The most distinctive residue at this site on bacterial orotate phosphoribosyltransferase was a loop arginine, held by acidic side chains from the first helix of a 94-residue minibinder. All structures and binding effects here were computed, not measured.

Target sequence: MKHSSTAIAQLLLEAGAVVLSPDRPFRFASGILSPIYCDNRLLLAQVSARRTITEAMCQQISDELLNTEVIAGTATAGVPWAAWVAHELSLPMAYVRSGAKKYGRGQQVEGGVQANQRVVVIEDLISTGGSSLDAVAGLRQINALVADCFAIFTYEMEESKQRFNAAGVRLMTLTNLSTLLDVAAQQNYIRAEHRSLISDWASDPAGWADRAGISAE

Starting binder: QPERSPFELFSDYLSDNGLDGPRNPPDEGDEGEEAEKKYELAALFSLAQAEFKQQFQRLLAAGEATEENLLAVIRKIYPSVKEQHEAILERFSQ

This is the structural model for those sequences.
Amino acid sequence: MKHSSTAIAQLLLEAGAVVLSPDRPFRFASGILSPIYCDNRLLLAQVSARRTITEAMCQQISDELLNTEVIAGTATAGVPWAAWVAHELSLPMAYVRSGAKKYGRGQQVEGGVQANQRVVVIEDLISTGGSSLDAVAGLRQINALVADCFAIFTYEMEESKQRFNAAGVRLMTLTNLSTLLDVAAQQNYIRAEHRSLISDWASDPAGWADRAGISAE
Amino acid sequence: QPERSPFELFSDYLSDNGLDGPRNPPDEGDEGEEAEKKYELAALFSLAQAEFKQQFQRLLAAGEATEENLLAVIRKIYPSVKEQHEAILERFSQ
Repeated sequence: MKHSSTAIAQLLLEAGAVVLSPDRPFRFASGILSPIYCDNRLLLAQVSARRTITEAMCQQISDELLNTEVIAGTATAGVPWAAWVAHELSLPMAYVRSGAKKYGRGQQVEGGVQANQRVVVIEDLISTGGSSLDAVAGLRQINALVADCFAIFTYEMEESKQRFNAAGVRLMTLTNLSTLLDVAAQQNYIRAEHRSLISDWASDPAGWADRAGISAE
Repeated sequence: QPERSPFELFSDYLSDNGLDGPRNPPDEGDEGEEAEKKYELAALFSLAQAEFKQQFQRLLAAGEATEENLLAVIRKIYPSVKEQHEAILERFSQ
């Protein structure tokens, strides 16, 4: 079944996986203020939403990535989605452990990935792209062919766009910040003038509060 | 009168009435029980928002989505959210 980017954005808002608060922003432990928060772990317990997301990913892989031989999830958040997608598509699954090992174990990749296999990396959320592209690097170190990363949602940060471009990896997503903000305004989650305020955060999250005139206190 | 979206009005009401967590979600800097507590609070607020959305959509369809009516809906939802919020905090204070 085909699911539009608009339908997925609506699902994320309705499930509470994405929450918007432009006038009273979220405060992260890092100290960054944000008008948006995404936690797709909330989807894991929502069976209908989880099924829809999985179906949408499978359909798009079938439509656009027919030569995929392995589905690889990024640990930890990407692993459940990779498992469901790989199961539905009857493809081998792998996952890539997060973080570099201090003592050079060298093996971030679990599962059956062989040299020259075409691997799609599955992720739940793209922020800066760092964790996803570390996973890509781990797969490429064992000579897998990784040209695509597929996530549920992206903030469309400039940093992520630059990183994916530099790595030569196509980022595919079920939906994105631009689409989500259009749906959110249409469905009264935010006022229309908040679209640009929120999207400006993605260009430079650390500087956003100053540009928006928002005090940390 | 300030023009907040219905969902901002809902979120602001919860924060202004002392519910912890609407502004402090878990992120990669949180560990252990603090991260788990923040996750449960975030889940509570997401479910409460879903209930509010249902009532807001009904009011909107009837042409009755005034700030007064939205606040009345929020006040009806609030006691259950507050009770669950306190239960979460109690579990993590033990």

Each round mutated the parent sequence, meaning the best design up to that point.

## Round 1: Q49E and F56L

The prediction for Q49E with F56L was strongly affinity-reducing. On binder helix 2, Gln49 had grazed target Val19 and Tyr189, while Phe56 had rested against target Asn188. The variant could not be placed reliably. A charge beside hydrophobic groups or the loss of an aromatic ring could have been responsible.

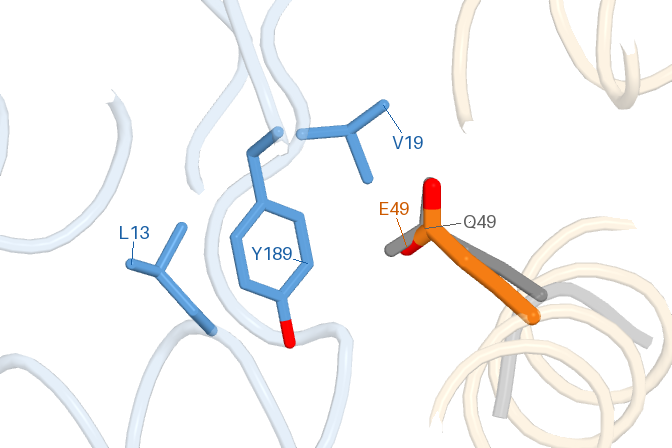
Q49E near target Leu13, Val19 and Tyr189, with the old side chain gray, the new one orange and target residues blue. Dashes in these pictures mark polar contacts in a single prediction; only those that persist from model to model count as bonds in the text.

## Round 2: E3Q

Set against the parent sequence, the E3Q variant was predicted to bind about the same, and was not kept. This binder loop position hydrogen-bonded to target Arg191 through its backbone in both versions, which probably made its charge unimportant.

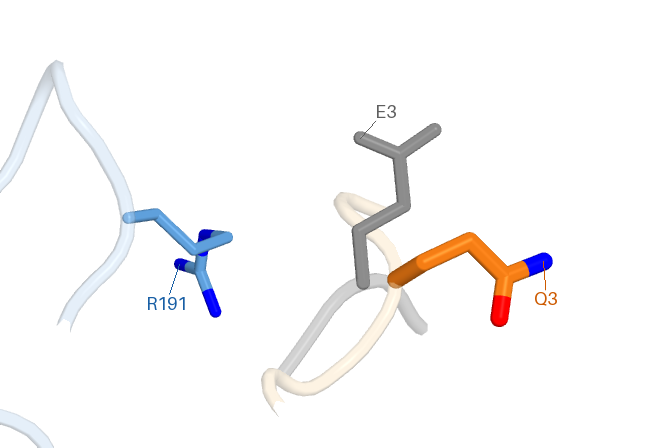
E3Q beside target Arg191.

## Round 3: D27K and D30W

The D27K and D30W mutations badly hurt predicted binding. In the binder's long loop, Asp27 had lain against target Phe28 and Ala29, hydrogen-bonding to the latter's backbone, while Asp30 had only brushed that alanine. No dependable complex emerged, so the charge reversal and the added bulk both remained suspects.

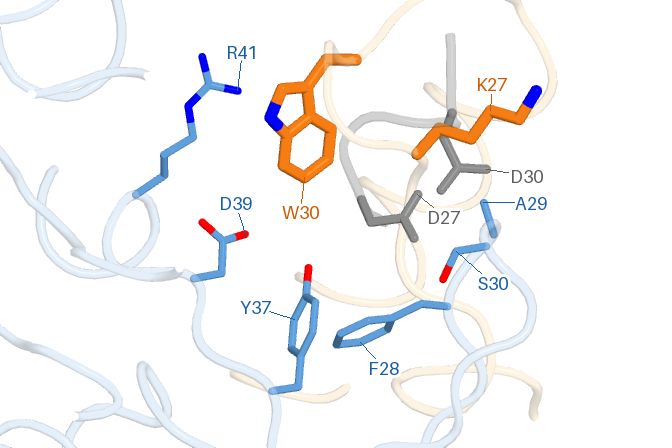
D27K and D30W with target Phe28, Ala29, Ser30, Tyr37, Asp39 and Arg41.

## Round 4: S5T

After S5T, the binder was expected to bind tighter, and it became the parent sequence. In the binder's N-terminal loop, Ser5 had touched target Ile190 and hydrogen-bonded to the backbone of target Tyr189. Threonine gave up that bond but contacted both Ile190 and Arg191 of the target. Its extra methyl may have fitted well enough to outweigh this and other losses: binder Glu3's bond to target Arg191 and binder Pro6's contact with target Asn188.

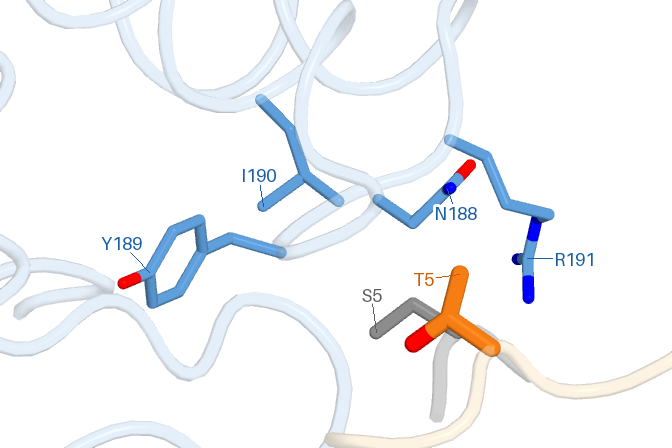
S5T with target Asn188, Tyr189, Ile190 and Arg191.

## Round 5: D12N

The computed verdict on D12N was roughly affinity-neutral, so Asp12 stayed. On binder helix 1, its salt bridge with target Arg24, the loop arginine, became a simple contact. That particular charge pair seemed dispensable, perhaps because binder Asp16 could also pair with the arginine.

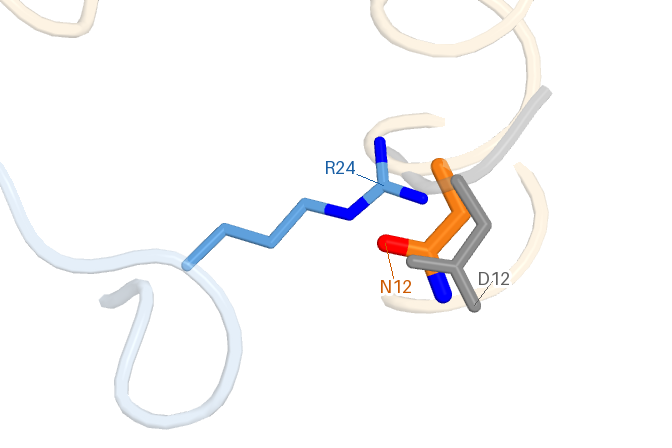
D12N beside target Arg24.

## Round 6: S15L and S46G

Compared with the parent sequence, the variant with S15L and S46G was predicted to bind far tighter, and both mutations were carried forward. On binder helix 1, Leu15 leaned on target Arg24 as serine had. On helix 2, Gly46 gave up serine's hydrogen bond to the target Gly16 backbone and only skimmed target Ala15, Gly16 and Val19.

Meanwhile, binder Glu8 settled against target Arg191, binder Leu47 reached target Leu42, and binder Gln49 hydrogen-bonded to the target Val18 backbone. Glycine may have let the helix sit closer, and leucine may have suited arginine's aliphatic stem, but neither was tested alone.

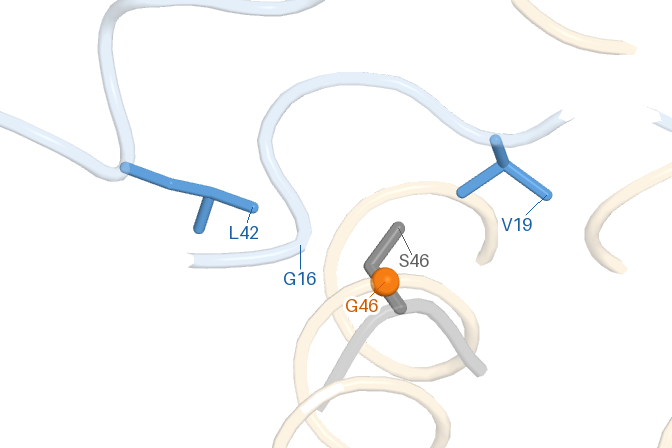
S46G facing target Gly16, Val19 and Leu42.

## Round 7: F7N and A43I

Together, F7N and A43I hurt predicted binding severely. Phe7 on binder helix 1 had covered target Asn188 and Tyr189, and Ala43 on helix 2 had just reached target Leu42. The variant had no trustworthy bound structure. Losing the aromatic surface or crowding the helix with a branched side chain were both plausible causes.

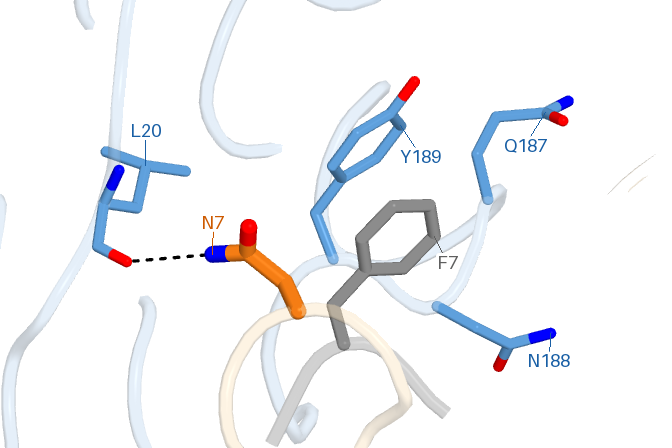
F7N near target Leu20, Gln187, Asn188 and Tyr189.

## Round 8: R23F

After R23F, the binder was expected to bind much as before, and the parent sequence stood. In the binder's long loop, phenylalanine removed a positive charge near target Arg24 and met target Phe26, as did binder Phe45. However, binder Asp27 no longer rested on target Ala29, and binder Gln49 lost its bond to target Val18. These shifts may have cancelled out, while position 23 kept its backbone-to-backbone hydrogen bond with target Arg27.

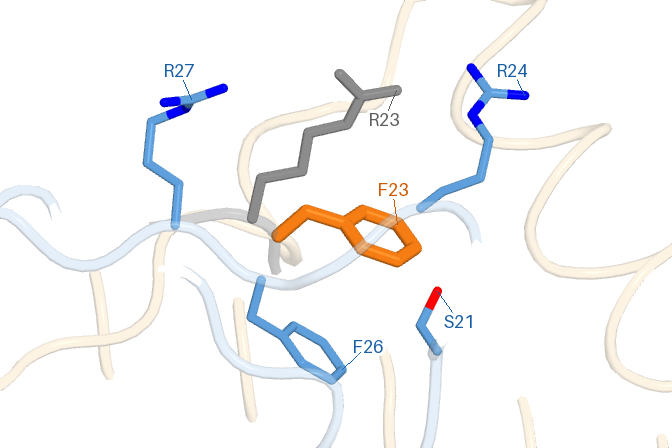
R23F with target Ser21, Arg24, Phe26 and Arg27.

## Round 9: E8R and E28D

The prediction for E8R with E28D was sharply affinity-reducing. On binder helix 1, Glu8 had formed a salt bridge with target Arg191 despite lying near the negatively charged target Asp23. Arg8 paired with that aspartate instead. Shortening binder loop residue 28 removed a faint contact with target Ser127, and binder Gln49 traded target Val18 and Tyr189 for Val19. The original bridge may have been the more valuable one, though the second mutation left that uncertain.

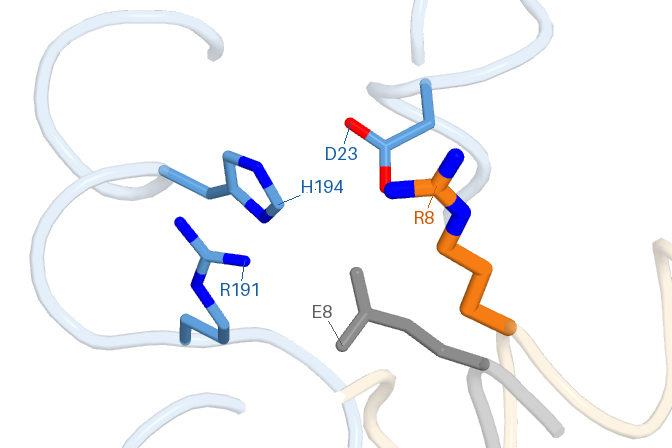
E8R with target Asp23, Arg191 and His194.

## Round 10: K53H

The K53H variant was modelled as binding tighter than the parent sequence, and replaced it. On binder helix 2, Lys53 had hydrogen-bonded to target Gln187 and Tyr189, whereas histidine lay against target Glu14. Binder Gln49 gained a hydrogen bond to the target Leu13 backbone, and binder Asp27 lost one to target Ser30. The compact ring may have seated the helix better, but the contacts alone did not explain the gain.

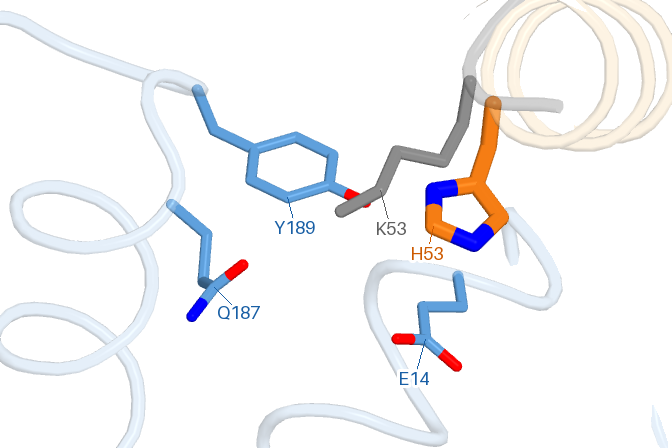
K53H among target Glu14, Gln187 and Tyr189.

## Round 11: F7M and P26W

The F7M and P26W pair greatly weakened computed binding. Binder Met7 kept phenylalanine's contact with target Tyr189 but lost target Asn188, as did binder Thr5 and Pro6. In the long loop, Pro26 had rested on target Tyr37, while tryptophan found no stable partner. Binder Asp27 also lost a bond to the target Ser30 backbone, and new contacts from binder His53 to target Gln187 and Tyr189 did not compensate. Either phenylalanine's flat face or proline's rigidity may have been missed.

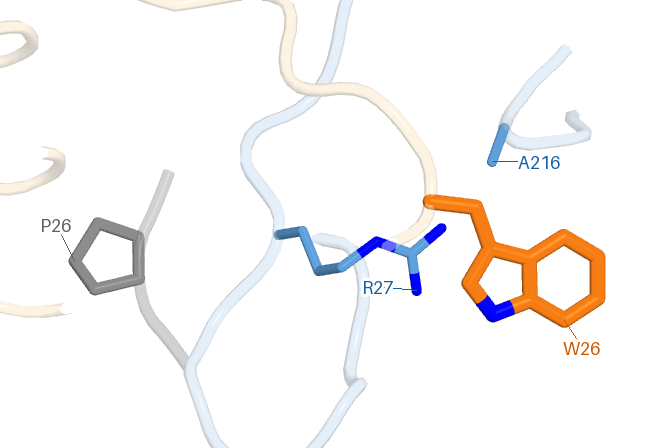
P26W with target Arg27 and Ala216, the old binder superimposed on the new pose.

## Round 12: R23D and G46I

After R23D and G46I, the binder was expected to bind far more loosely. Binder Arg23 had paired backbones with target Arg27, and Gly46 had sat lightly against target Ala15, Gly16, Val19 and Leu42. No convincing complex was obtained. Since position 23 had tolerated phenylalanine, crowding by isoleucine seemed the likelier cause, though the aspartate could not be cleared.

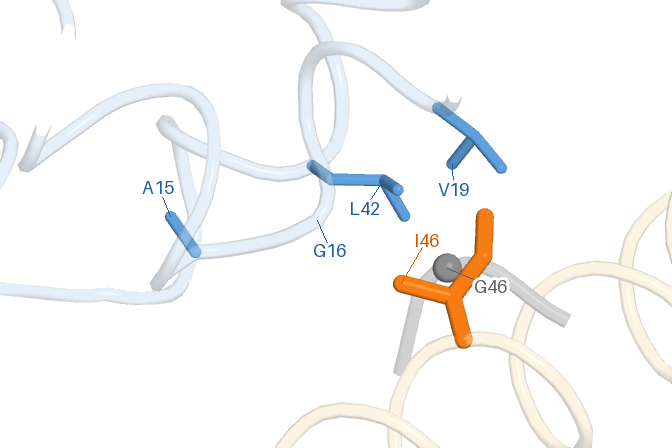
G46I facing target Ala15, Gly16, Val19 and Leu42.

## Round 13: P2V

For P2V, the prediction was essentially affinity-neutral, and proline stayed. Near the binder's N-terminus, both residues touched target Arg191, suggesting that either small nonpolar side chain would serve.

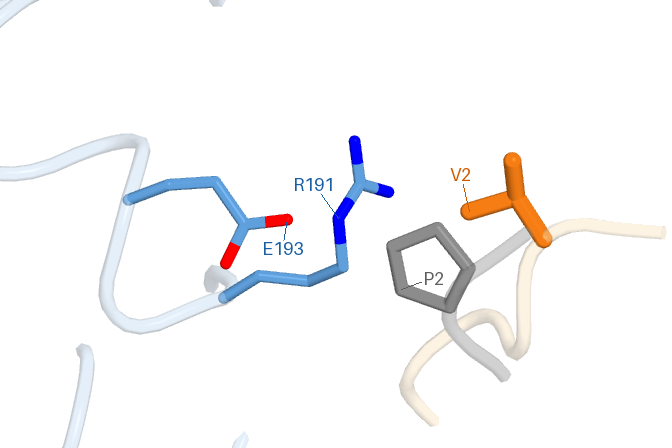
P2V near target Arg191 and Glu193.

## Round 14: D12L and A43L

Next to the parent sequence, the variant with D12L and A43L was predicted to bind far more weakly. Binder Leu12 touched target Arg24 without the former salt bridge. Binder Leu43 pressed against target Leu42, where alanine had only grazed that residue and target Asp39. Binder Phe45 lost target Val19, while binder Glu28 gained a hydrogen bond to target Ser127. Because D12N had shed the same bridge harmlessly, bulk at position 43 was the stronger suspect.

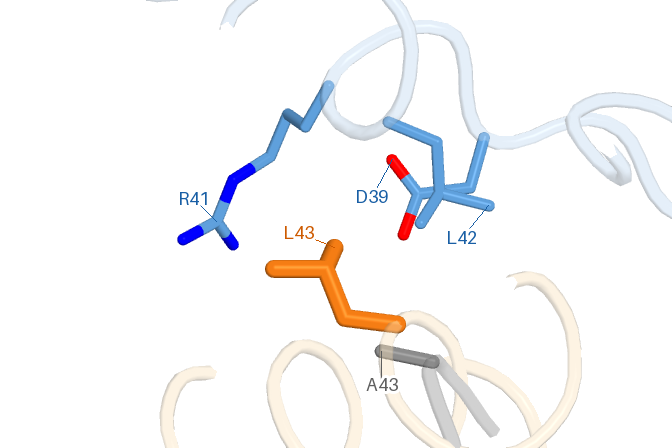
A43L with target Asp39, Arg41 and Leu42.

## Round 15: S11R and P22L

The S11R and P22L mutations helped predicted binding, and both were kept. On binder helix 1, Ser11 had scarcely reached target Ser21. Arginine hydrogen-bonded to it, formed a salt bridge with target Asp23 and lay along target Arg24. Binder loop residue 22 only brushed target Phe26 before and after. Nearby, binder Asp20 gained a salt bridge with target Arg27, and binder Arg23 engaged target Arg24 and the Pro25 backbone. Arg11 offered the more direct explanation, but removing proline might also have let the loop adjust.

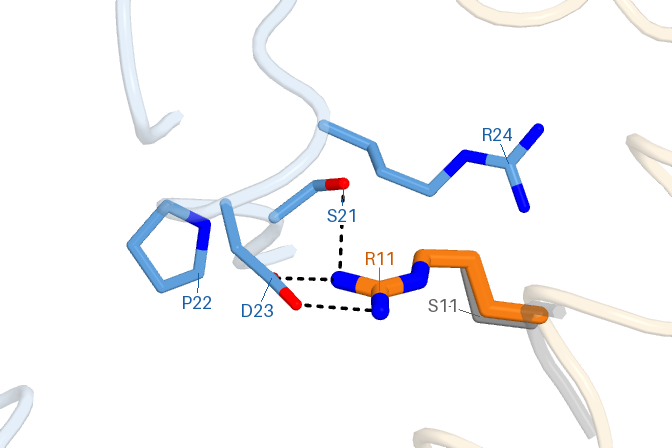
S11R with target Ser21, Pro22, Asp23 and Arg24.

## What the predictions favored

The best design carried S5T, S11R, S15L, P22L, S46G and K53H. It ranked far above the start in predicted binding, with a confidently modelled interface.

Final binder: QPERTPFELFRDYLLDNGLDGLRNPPDEGDEGEEAEKKYELAALFGLAQAEFHQQFQRLLAAGEATEENLLAVIRKIYPSVKEQHEAILERFSQ

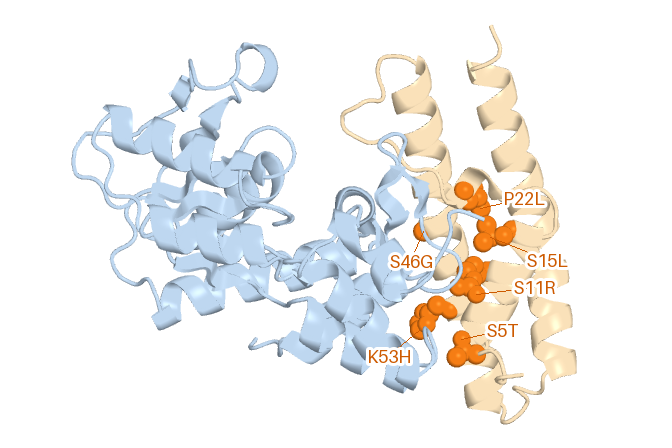
The whole final complex, with the target pale blue, the binder pale orange and side chains that differ from the start as orange spheres.

Against the target stretch from Asn188 to Arg191, the predictions favored a binder with threonine at 5, an aromatic ring at 7 and an acid at 8. Along the target's Ser21 to Arg24 loop, they favored arginine at binder position 11 and leucine at 15. Helix 2 did best with very small residues at 43 and 46, a neutral glutamine at 49 to bond with the target backbone, and histidine at 53. Of these preferences, only Thr5 and His53 were isolated by single mutations.

Binder positions 2, 3, 12 and 23 each tolerated a substitution. The changes to avoid, all inferred from paired mutations, were bulk at 43 or 46, charge reversal at 8 or 27, a negative charge at 49, and removal of the rings at 7, 26 or 56.